# Mutations in an antibody Fv directed at an archaeal tetratricopeptide repeat protein

The binder covered a surface of helices and connecting loops on an archaeal tetratricopeptide repeat protein, where acidic side chains lay among hydrophobic ones. None of these binders was made or assayed, and all structures and binding effects were computed.

Target sequence: MTGLFGKKSNKKESSVRNQMKELRKLVKDKQYDKAIKVGDGILRKTPHNHDVHFIIGGIYYMRGKLKTALIHFDEALKIGEYDPDVLLLKANAHFKLGQIKDSIASCEKLKEIDPKNKSLKELESKIQQRNKN

Starting Fv: VH: EVQLQESGPSLVKPSQTLSLTCSVTGDSITSGFWSWIRKFPGNKLEYMGYISSSGSTNYHPSLKSRISITRDTSKNQHYLQLSSVTTEDTATYYCANSKLDYWGEGTLVTVSA VL: DIVLTQSPATLSVTPGDSVSLSCRASQSVKLALHWYQQKSHESPRLLIKYASELMSGIPSRFSGSGSGTDFTLSINSVETEDFGMYFCQQSSPLLFTFGGGTKLEIK

Binder residues are marked HC (heavy chain) or LC (light chain), and unmarked residues belong to the target. Numbering is sequential along each chain. Each candidate was built on the baseline, the best design up to that point, and compared with it.

## HC S56R

When HC S56R was modeled, the complex was greatly destabilized. The CDR-H2 serine had hydrogen-bonded to D114 and rested against K116. The candidate could not be placed reliably, but a long, positive side chain may have been unwelcome beside that lysine. The baseline was kept.

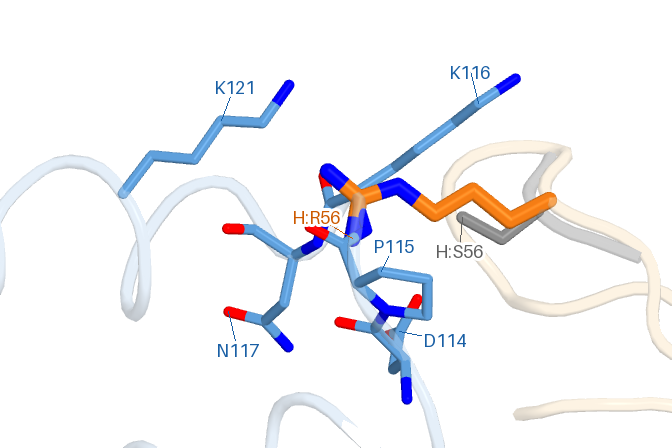
HC S56R overlaid on the earlier pose near D114, P115 and K116, with the old side chain gray, the new one orange and target residues blue. Throughout, dashed lines are the polar contacts of just the one model drawn; the text counts only contacts that most of the models share.

## LC P93K

The predicted effect of LC P93K was weaker binding, and it was dropped. The CDR-L3 proline had packed against Y82, which the lysine only grazed, and HC F33 lost its contact with D114. A flexible, charged side chain was perhaps a poor partner for the aromatic ring.

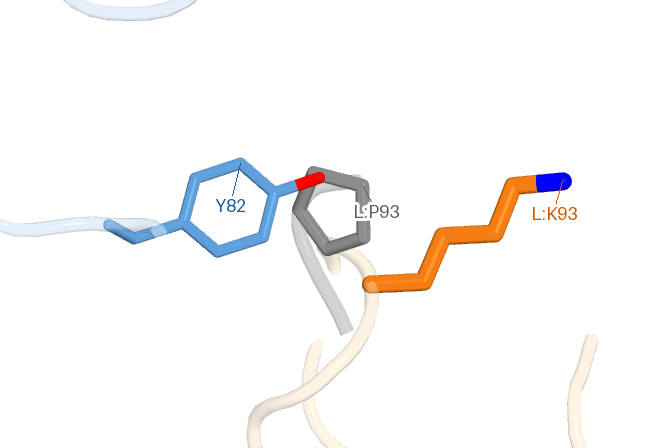
LC P93K beside Y82, with the old binder overlaid on the new pose.

## HC S52D

HC S52D pushed predicted binding sharply downward and was discarded. This CDR-H2 serine had both packed against D114 and hydrogen-bonded to it. No dependable pose emerged, but aspartate would replace a hydrogen-bond donor with a negative charge facing another carboxylate.

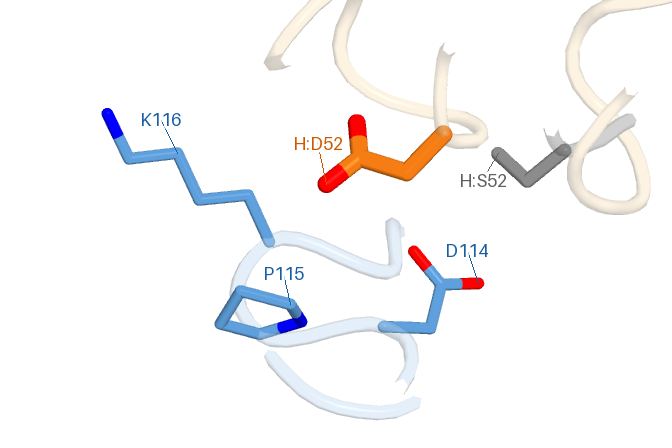
HC S52D with D114, P115 and K116.

## HC S56K

For the HC S56K variant, computed binding strength shrank greatly, so the baseline stood. The serine's contacts with D114 and K116 gave way to an uncertain pose. As with arginine, a long cation close to K116 was a plausible cause, despite the acid nearby.

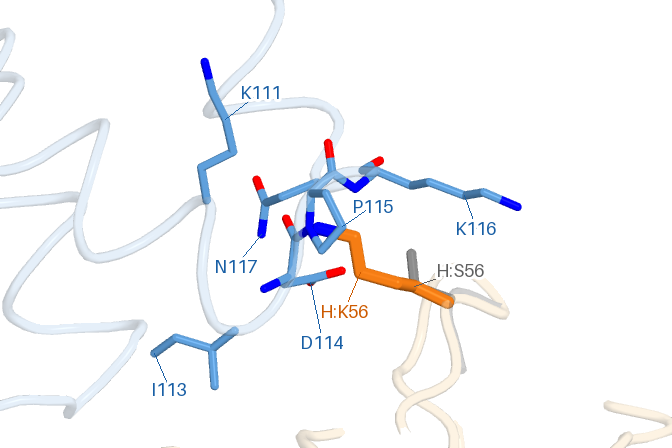
HC S56K overlaid on the earlier pose near D114, P115 and K116.

## HC S54R, HC S56N and LC P93D

Binding was evaluated for HC S54R, HC S56N and LC P93D, which together hurt it severely in the model. The set replaced two serines that had hydrogen-bonded to D114, along with the proline against Y82. No trustworthy pose resulted, and no single mutation could be blamed. All three were discarded.

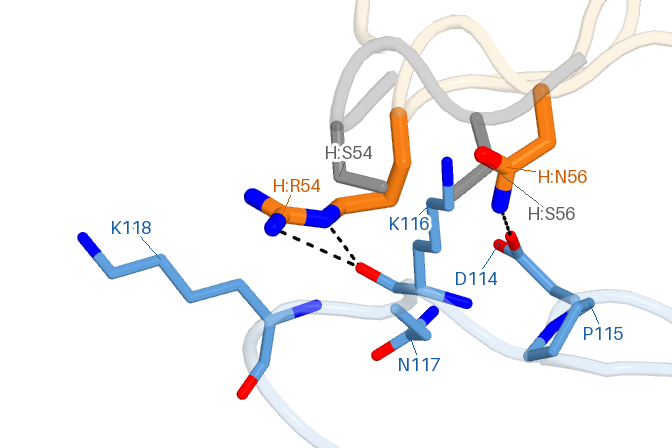
HC S54R and HC S56N with the target loop from D114 to K118.

## HC S52Y

With HC S52Y, the candidate likely ranked far below the baseline as a binder and was dropped. Its pose was unresolved. Tyrosine retains a hydroxyl, but at the end of a bulky ring, which probably could not reproduce the serine's close hydrogen bond to D114.

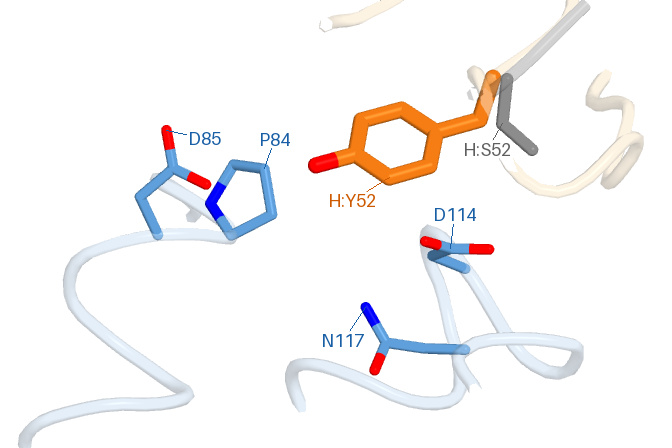
HC S52Y with P84, D85, D114 and N117.

## LC L54E

When LC L54E was modeled, the complex was stabilized. The CDR-L2 leucine had made no consistent target contact, whereas glutamate lay against R17 and formed a salt bridge with it. This new charge pair probably explained the gain. Elsewhere, LC L94 took over from LC P93 in packing against Y82. The candidate became the baseline.

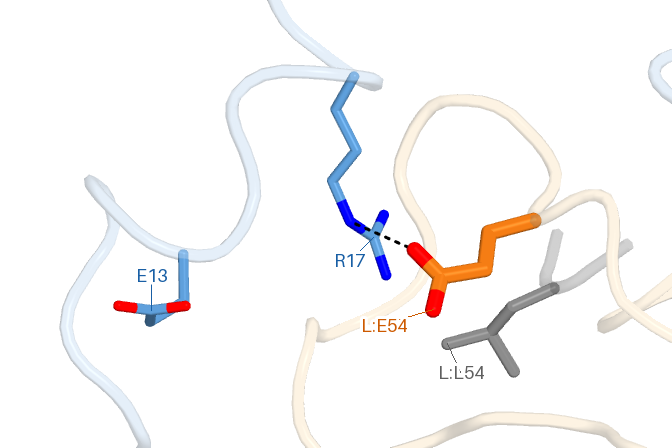
LC L54E with E13 and R17.

## HC S98Y

The predicted effect of HC S98Y was stronger binding, and it was carried forward. The CDR-H3 serine had no stable contact with the target, while tyrosine brushed Y82, P84 and I113. Its neighbor HC K99 also gained a salt bridge with D83. The benefit may therefore have been partly indirect, adding a charge pair to light hydrophobic contact.

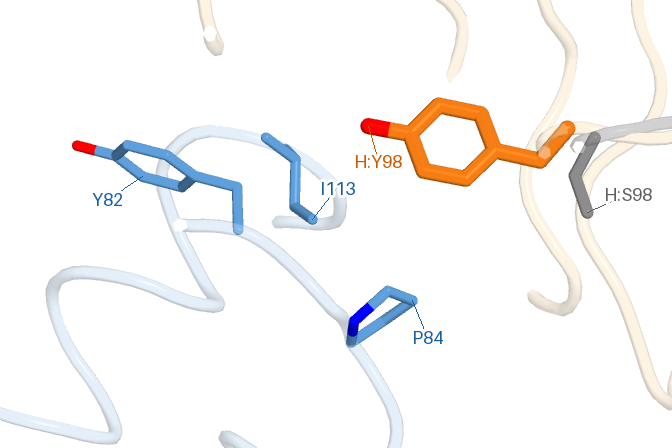
HC S98Y with Y82, P84 and I113.

## LC S52F

LC S52F pushed predicted binding upward and joined the baseline. The CDR-L2 serine had not engaged the target consistently, but phenylalanine packed against T46 and N49. A broad ring can lie against even polar loop residues, and this added surface apparently outweighed the loss of a hydrogen bond from the LC I58 backbone to R17.

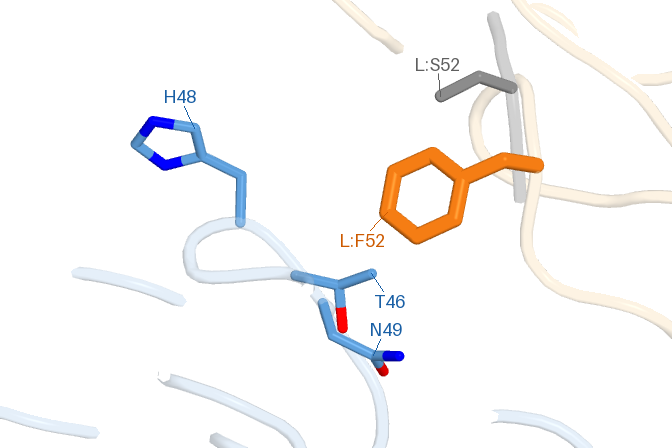
LC S52F with T46, H48 and N49.

## HC S56H, HC N58Y and LC L94I

For the variant combining HC S56H, HC N58Y and LC L94I, computed binding strength grew, and all three were retained. By now HC S56 packed against P115 without bonding to D114, and histidine preserved that packing. Neither residue at HC 58 made a lasting contact. In CDR-L3, isoleucine kept the leucine's contacts with Y82 and I113 and added E112.

The gain could not be assigned to one mutation. It did show that, in this setting, HC 56 could accept a larger, mostly neutral side chain.

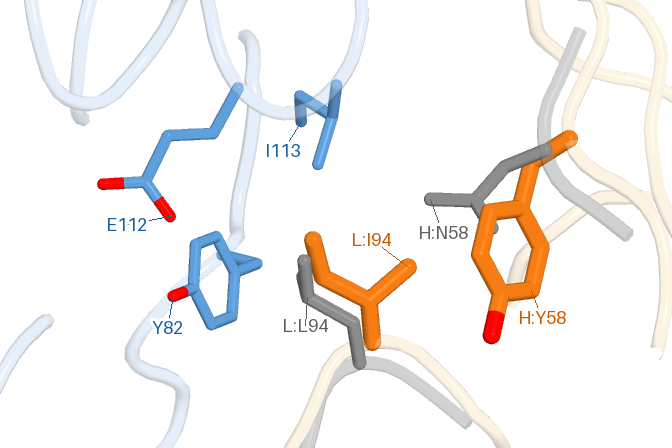
LC L94I and HC N58Y with Y82, E112 and I113.

## HC S52P

Binding was evaluated for HC S52P, which hurt it greatly in the model and was not kept. Proline still packed against D114 but could not donate the serine's hydrogen bond, and it may have distorted the loop. HC Y98 lost contact with P84, as did LC I94 with Y82. HC Y58 gained a hydrogen bond to the E112 backbone and packing on I113 and P115, evidently without compensating.

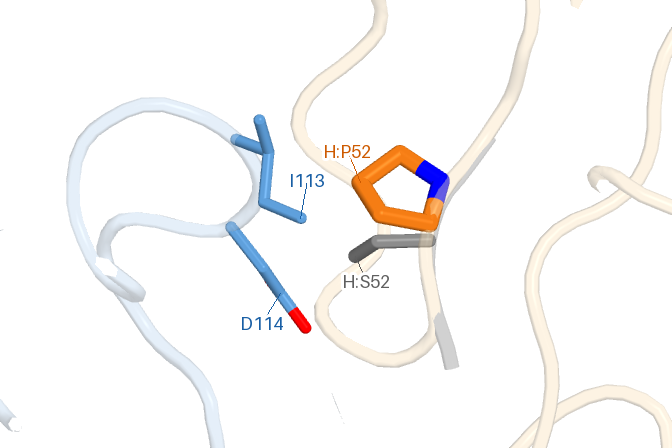
HC S52P with I113 and D114.

## HC Y50A

With HC Y50A, the candidate likely ranked far below the baseline as a binder, and it was set aside. The CDR-H2 tyrosine had hydrogen-bonded to the I113 backbone, whereas alanine made no persistent contact. HC Y58 again bonded to the E112 backbone, but this seemed no substitute for the lost hydroxyl and ring.

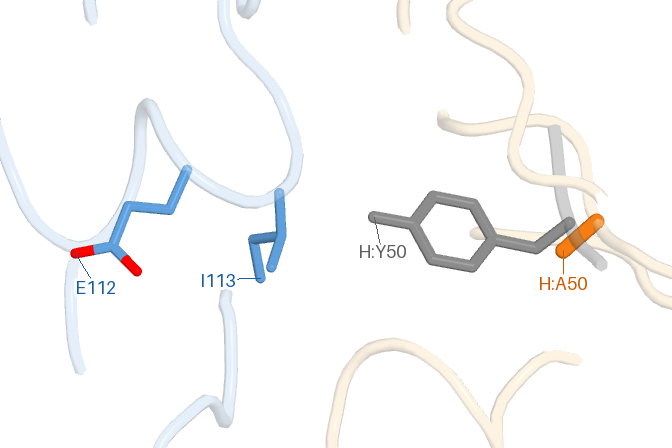
HC Y50A with E112 and I113.

## HC S54D

When HC S54D was modeled, the complex was destabilized, so the baseline remained. The serine had hydrogen-bonded to D114 and packed against K116. Aspartate kept that packing, reached N117 and bonded to the K118 backbone, but it put a negative charge close to D114. Trading a hydrogen bond for repulsion probably cost more than the new contacts returned.

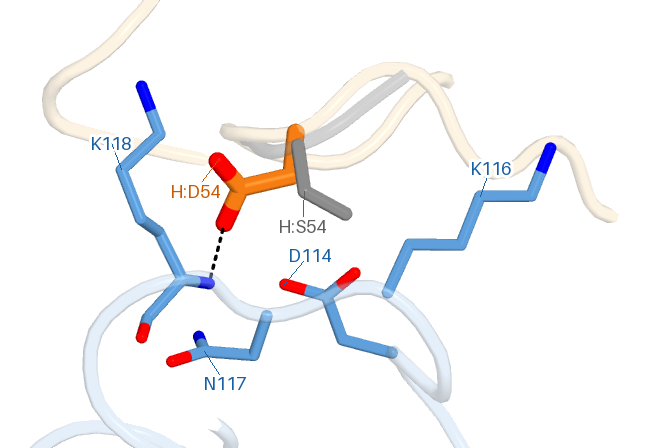
HC S54D with D114, K116, N117 and K118.

## HC S52T

The predicted effect of HC S52T was much weaker binding, and it was not adopted. Threonine preserved both the hydrogen bond and the packing with D114. However, HC S53 lost its own bond to D114, and LC F52 lost contact with N49. These changes only partly explained so large a drop. Considered with aspartate, tyrosine and proline, the result suggested that this site needed both a hydroxyl and very little bulk.

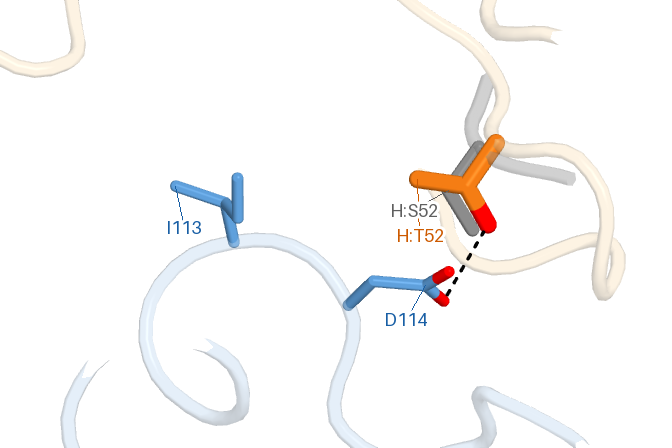
HC S52T with I113 and D114.

## LC P93T

LC P93T left predicted binding essentially where it was, and the baseline was kept. By this stage the proline only skimmed Y82, as did threonine. With LC I94 packing against that ring, a compact, neutral replacement seemed to matter little, although lysine had been unfavorable in the starting design.

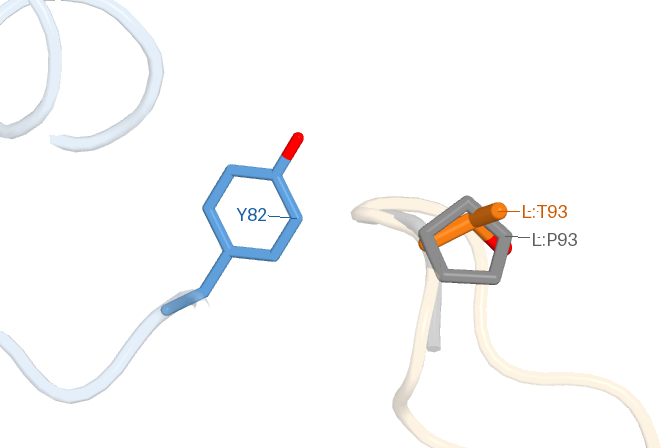
LC P93T beside Y82.

## What the predictions favored at this target

The best design carried HC S56H, HC N58Y, HC S98Y, LC S52F, LC L54E and LC L94I. It was predicted to bind far better than the starting Fv, with a confidently modeled interface.

Final Fv: VH: EVQLQESGPSLVKPSQTLSLTCSVTGDSITSGFWSWIRKFPGNKLEYMGYISSSGHTYYHPSLKSRISITRDTSKNQHYLQLSSVTTEDTATYYCANYKLDYWGEGTLVTVSA VL: DIVLTQSPATLSVTPGDSVSLSCRASQSVKLALHWYQQKSHESPRLLIKYAFEEMSGIPSRFSGSGSGTDFTLSINSVETEDFGMYFCQQSSPILFTFGGGTKLEIK

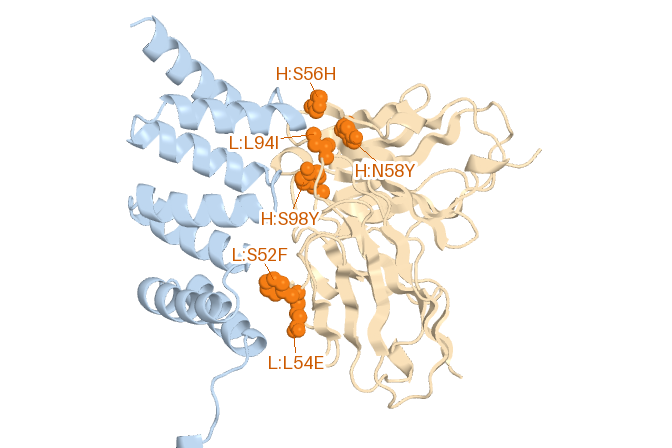
The final complex, with the target pale blue, the binder pale orange and side chains that differ from the start as orange spheres.

The predictions favored small hydrogen-bond donors around D114, supplied by serines at HC 52, 53 and 54, and a tyrosine at HC 50 bonded to the I113 backbone. The patch formed by Y82, P84 and I113 was met by aromatic or branched hydrophobic side chains, namely HC F33, HC Y98 and LC I94. LC L31 and LC Y50 covered I79, and a ring at LC 52 suited T46 and N49. Charges appeared useful where they had opposite partners: LC E54 with R17, HC K99 with D83, and LC K49 with D51.

The models argued against acids beside D114, long positive side chains at HC 56, lysine at LC 93 and truncation of HC Y50. Every replacement tried at HC S52, even threonine, was strongly disfavored. The predicted gains from single mutations all came at positions that had lacked consistent target contact, with the small donors around D114 left in place.